Q: The target is a UPF0033 domain-containing protein: MVKINALKGQKIIFDEFKTNCGDLMAEQKIDVKGETCPVPLVEARKALRKAAPGDIVEIEGTHPASKKEIPMAVEALGLELVDIQEKNGIWTIKIRK

The starting nanobody, numbered sequentially along its chain, is: QVKLQQSGGGLVQPGGSLRLSCAASESISKFNALGWYRQAPGNQRELVATIYSSGVLDYADSVKGRFTISRDNAKNTVYLQMNNLEPGDTAVYYCNLAEMDEDFNPEEYWGQGTQVTVSS

A: All structures and binding outcomes here are computed predictions, not measurements.

Q: The first variant carries S53R, A98I and F104I. Binder Ser53 hydrogen-bonds to target Glu75, Ala98 rests on target Met72, and Phe104 lies against target Arg45, Ala73 and Leu77. Is the effect on affinity positive, negative, or null?

A: Strongly negative, by prediction. No reliable binding pose emerges, so contacts cannot show which edit is responsible.

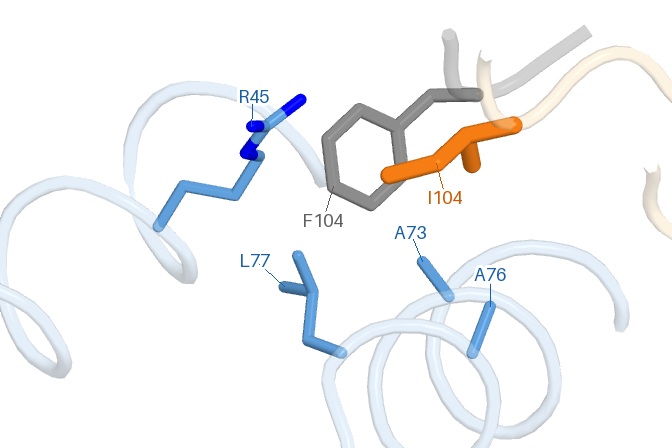
F104I, with the old side chain gray, the new one orange, and target Arg45, Ala73, Ala76 and Leu77 blue. Here and below, any dashes link polar atoms that lie close in one sampled model; the description keeps to bonds found in a majority of the models.

Q: Binder Tyr52 touches target Pro71, Glu75, Leu81 and Ile84, while Ser54 hydrogen-bonds to Glu75 through backbone and side chain. Should Y52G with S54T be avoided?

A: Yes, predicted binding drops steeply, and the binder's placement is uncertain. Losing the ring may leave a largely hydrophobic patch uncovered, though threonine could contribute.

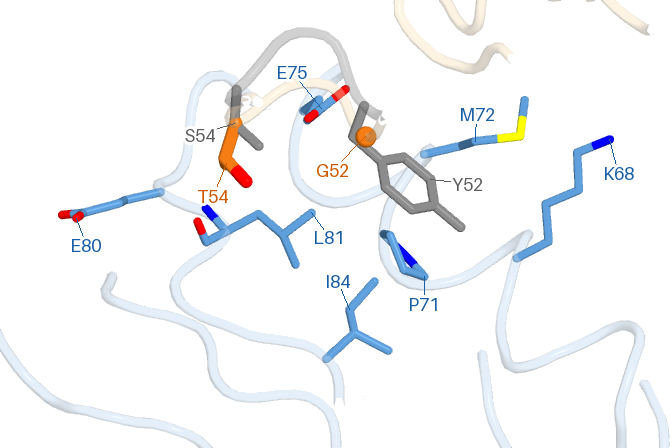
Y52G and S54T, overlaid on the earlier pose, near target Pro71, Glu75, Leu81 and Ile84.

Q: Binder Val56 shares target Leu81 and Ile84 with Tyr52. Will the target be bound less tightly after Y52M and V56W?

A: Yes, less tightly in the prediction, with no dependable pose. Flexible methionine may replace a flat ring poorly, or tryptophan may be too bulky.

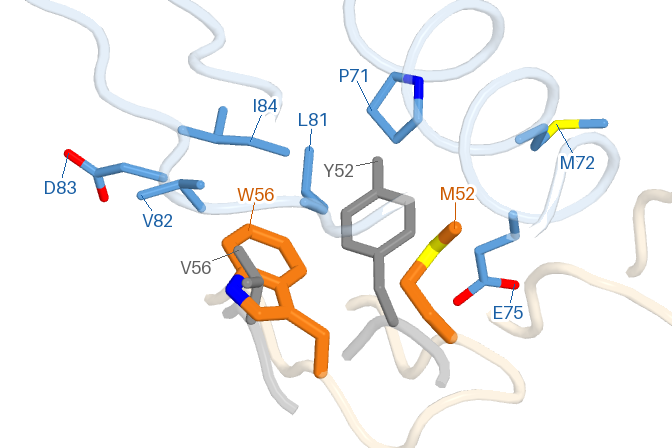
Y52M and V56W near target Pro71, Leu81 and Ile84.

Q: What happens to binding when those same two residues on target Leu81 and Ile84 become Y52S and V56T?

A: It is expected to deteriorate greatly. The new contacts are unresolved, but small polar side chains probably suit this greasy surface poorly.

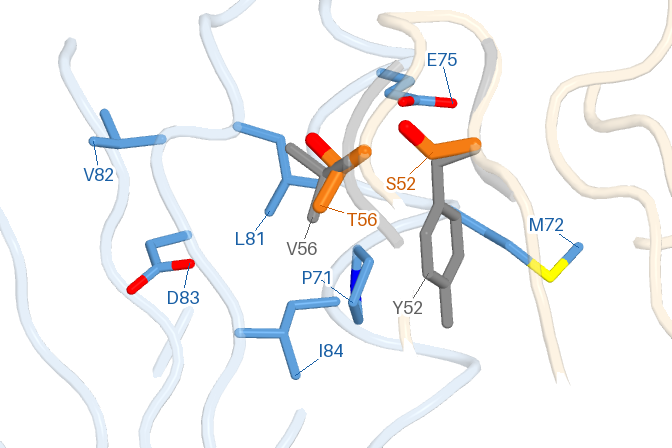
Y52S and V56T, overlaid on the earlier pose, near target Leu81 and Ile84.

Q: Y52R, S53Q and P106L replace the binder's ring, its serine on target Glu75, and a proline grazing target Met72. Is the effect positive, negative, or null?

A: The computed effect is very negative, without a convincing pose. Placing a charge on the hydrophobic patch is one possible cause.

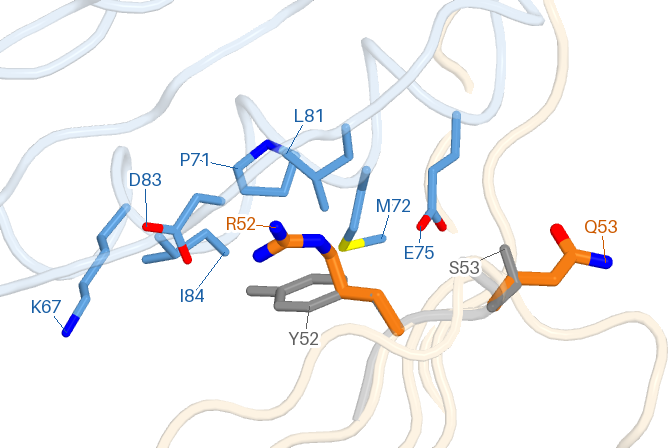
Y52R and S53Q, overlaid on the earlier pose, near target Pro71, Glu75 and Leu81.

Q: Y52S, E99I and F104I remove the binder's rings on target Pro71 and Leu77, plus a glutamate that brushes target Met72. Should this combination be avoided?

A: Yes, modelled binding falls sharply, and no pose is trustworthy. Stripping aromatic packing from separate patches plausibly explains it. The starting design remains the running best.

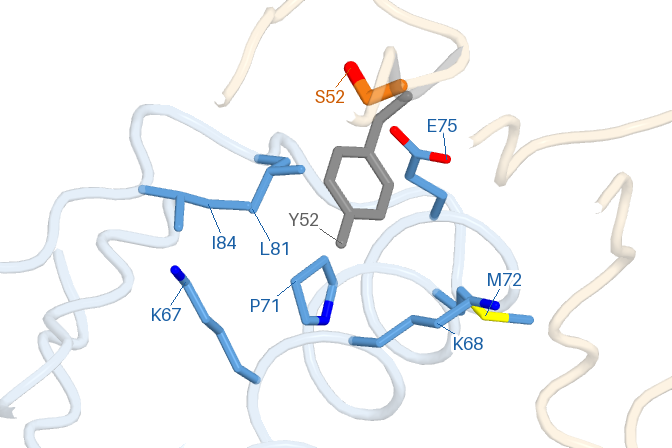
Y52S, overlaid on the earlier pose, near target Pro71, Leu81 and Ile84.

Q: Y52F and S54G each remove a hydroxyl from a binder residue touching target Glu75. Will the target be bound less tightly?

A: No, it is predicted to be bound more tightly, and this becomes the running best. Phe52 keeps target Pro71, Leu81 and Ile84 but leaves Glu75, while Gly54 retains the backbone hydrogen bond to Glu75. A plain ring may suit the patch better, or glycine may let the loop turn more easily.

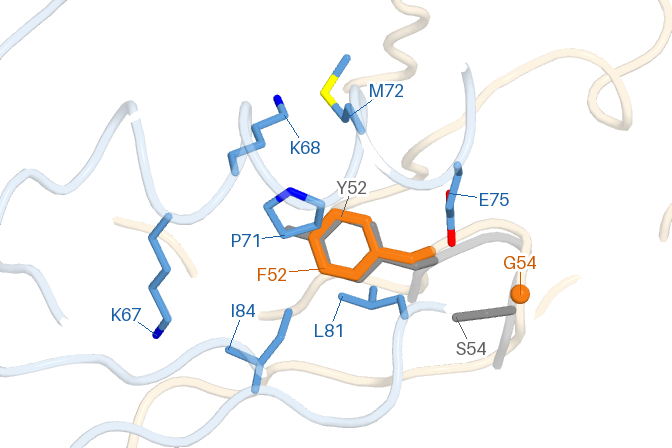
Y52F and S54G near target Pro71, Glu75, Leu81 and Ile84.

Q: What happens to binding with F52Y, on that patch, and F104G, which removes the ring against target Arg45, Ala73 and Leu77?

A: Predicted binding deteriorates greatly. Tyr52 regains target Glu75, but Gly104 only skims Arg45, and binder Met100 loses target Glu69. The missing ring is the likelier cause, though its effect is not isolated.

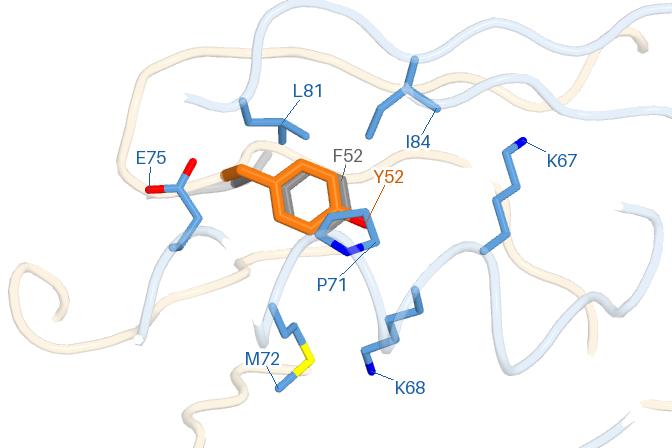
F52Y near target Pro71, Glu75, Leu81 and Ile84.

Q: Binder Asp58 forms a salt bridge with target Lys67, Asn96 hydrogen-bonds to target Lys68, and Phe52 covers the Pro71 patch. Is the effect of F52M, D58Y and N96H positive, negative, or null?

A: Heavily negative in the prediction, with no clear pose. Disturbing the ring and the partners of both lysines may remove too much support at once.

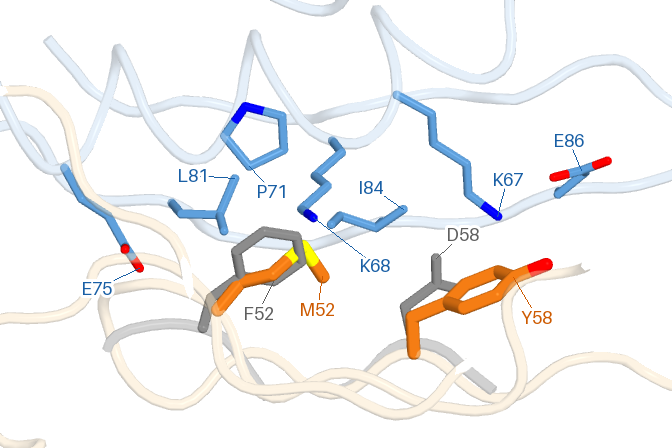
F52M and D58Y, overlaid on the earlier pose, near target Lys67, Pro71 and Ile84.

Q: D58S, E99K and N105H alter the binder's bridge to target Lys67, its faint touch on target Met72, and an asparagine with no steady contact. Should they be avoided?

A: Not necessarily; they are predicted to be about neutral, and are not kept. Ser58 hydrogen-bonds to target Lys67 and touches Ile84. Binder Phe52 reaches target Lys68, and binder Tyr59 and Asp61 gain hydrogen bonds to target Lys67 and Asn88, respectively. These gains may offset losing the salt bridge and binder Met100's contact with target Ala76.

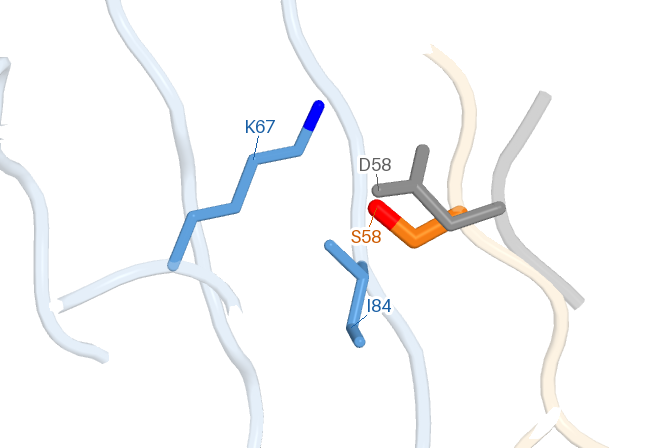
D58S beside target Lys67 and Ile84.

Q: Binder Ala33 sits on target Met72, and Phe52 on target Pro71, Leu81 and Ile84. Will the target be bound less tightly after A33G and F52Y?

A: Yes, far less tightly, as modelled. Gly33 has no steady contact and binder Met100 loses target Ala76, although Tyr52 adds Met72. Alanine's methyl may be valuable packing, but the restored hydroxyl could also cost something.

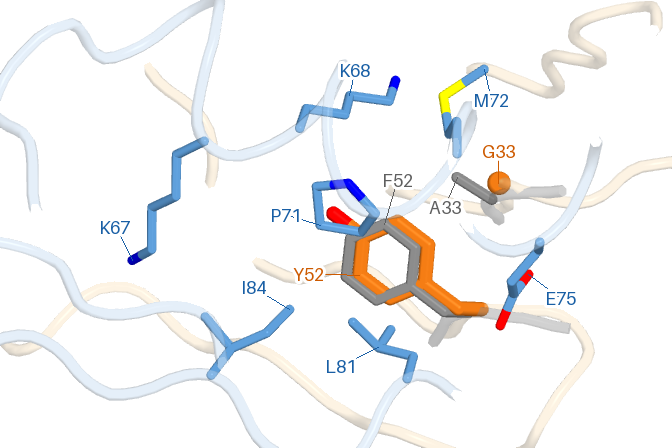
F52Y and A33G near target Pro71, Met72 and Ile84.

Q: Binder Phe31 has no steady contact, Asp58 pairs with target Lys67, and Pro106 grazes target Glu69 and Met72. What happens to binding with F31Y, D58S and P106Y?

A: It is expected to improve, and all three edits join the running best. Tyr106 hydrogen-bonds to target Lys68 and lies against Met72, Ser58 touches target Ile84, and Tyr31 makes no lasting contact. The changes at binder Phe52, Tyr59, Asp61 and Met100 repeat those of the neutral D58S variant, which suggests, without proving, that Tyr106 makes the difference.

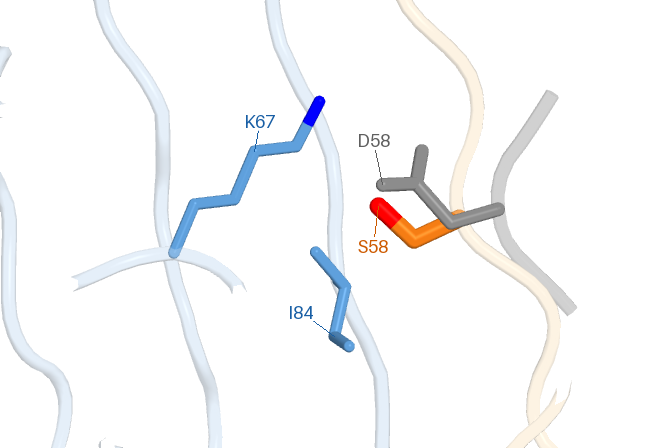
D58S with target Lys67 and Ile84.

Q: E99K and N105H now come without other edits. Binder Glu99 only brushes target Met72, and Asn105 has no regular partner. Is the effect positive, negative, or null?

A: Roughly null by prediction, so neither is kept. Lys99 and His105 stay just as peripheral, which probably explains the tolerance, though binder Asn32 loses its contact with Met72.

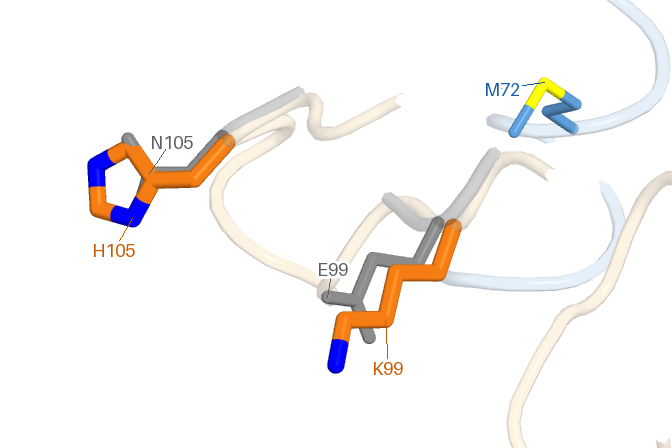
E99K and N105H with target Met72.

Q: Binder Ala33 touches target Met72, Asp101 skims target Ala76, and Phe104 now meets target Leu41, Arg45, Ala73 and Leu77. Should A33F, D101N and F104W together be avoided?

A: Yes, computed binding drops sharply. Phe33 adds target Lys68, Asn101 stays marginal, and Trp104 loses Leu77. Binder Asn32, Val56 and Ser58 gain contacts, but Phe52 loses target Lys68 and Tyr59 loses its bond to target Lys67. The larger rings may shift the binder out of its fit.

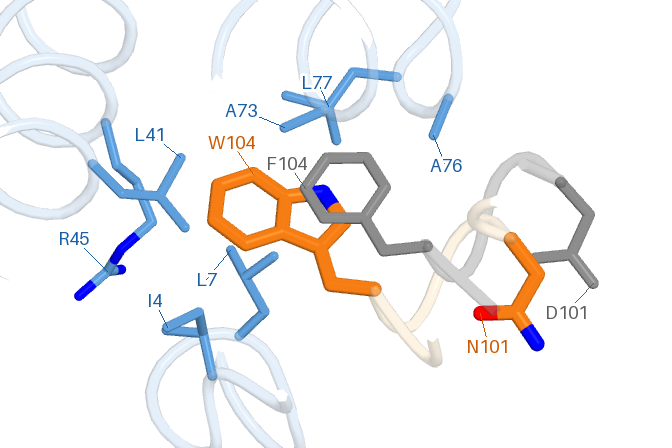
F104W and D101N near target Leu41, Arg45, Ala76 and Leu77.

Q: Binder Ser53 bonds to target Glu75, Val56 covers target Leu81 and Ile84, and Tyr106 engages target Lys68 and Met72. Will the target be bound less tightly after S53I, V56I and Y106F?

A: Yes, less tightly in the model. Ile56 keeps valine's partners, Ile53 lies against Glu75 with only the backbone bond left, and Phe106 keeps Met72 but loses Lys68. The missing hydroxyl hydrogen bonds are the likely cost.

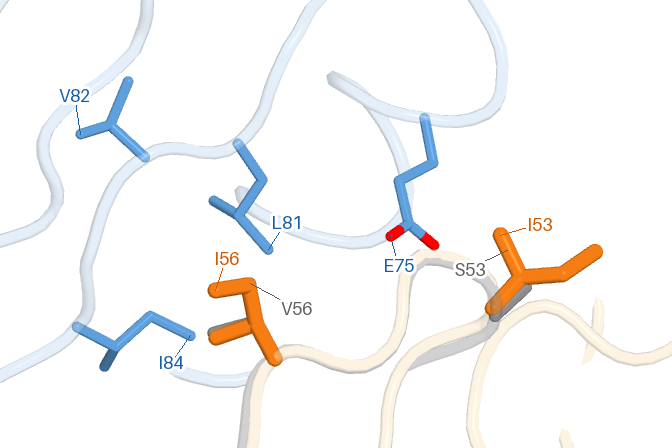
V56I and S53I near target Glu75, Leu81 and Ile84.

Q: Binder Asn32 rests on target Met72, and Ser58 on target Ile84. What happens to binding with N32Y and S58L?

A: It is predicted to deteriorate badly. Either larger side chain might crowd the interface, but there is no reliable pose to confirm that.

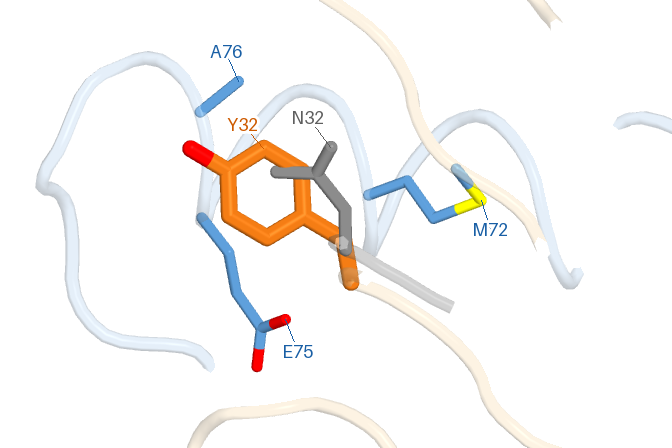
N32Y near target Met72, Glu75 and Ala76.

Q: Binder Phe52 now touches target Lys68, Pro71, Met72, Leu81 and Ile84, and binder Ala98 also meets Met72. Is the effect of F52Y and A98Y positive, negative, or null?

A: Strongly negative, as computed, with the placement unresolved. Both variants enlarging Ala98 fare poorly, hinting at little room there, although each includes other edits.

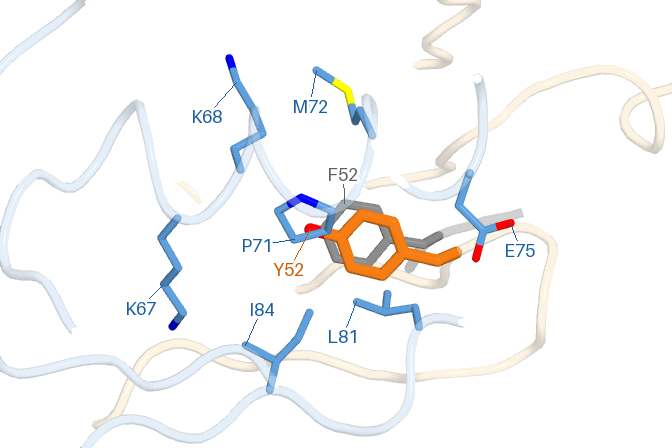
F52Y near target Lys68, Pro71, Met72, Leu81 and Ile84.

Q: Which design is best overall?

A: The one carrying F31Y, Y52F, S54G, D58S and P106Y. It is predicted to bind far better than the start, with moderate confidence in its interface: QVKLQQSGGGLVQPGGSLRLSCAASESISKYNALGWYRQAPGNQRELVATIFSGGVLSYADSVKGRFTISRDNAKNTVYLQMNNLEPGDTAVYYCNLAEMDEDFNYEEYWGQGTQVTVSS

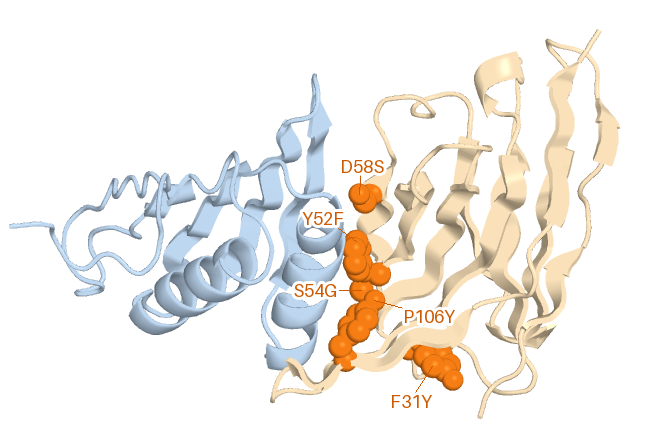
The final complex, with the target pale blue, the binder pale orange, and side chains differing from the start as orange spheres.

Q: What does this target want from a binder?

A: The predictions favor phenylalanine at binder position 52, over target Pro71, Leu81 and Ile84 with Val56 alongside, and at 104, against target Leu41, Arg45, Ala73 and Leu77. Around target Met72, they favor the binder's compact Asn32, Ala33 and Ala98, together with Met100 and Tyr106.

They also favor polar partners for the target's charges: binder Ser53 and the Gly54 backbone for Glu75, and binder Tyr37, Asn96, Tyr106 and Glu108 for Lys68. The salt bridge to target Lys67 looks dispensable when binder Tyr59's backbone bonds there.

Since the edits come in groups, the cautions are inferences: avoid losing either phenylalanine ring, enlarging binder positions 32, 33 or 98, trimming Ala33, or removing the hydroxyls at 53 and 106.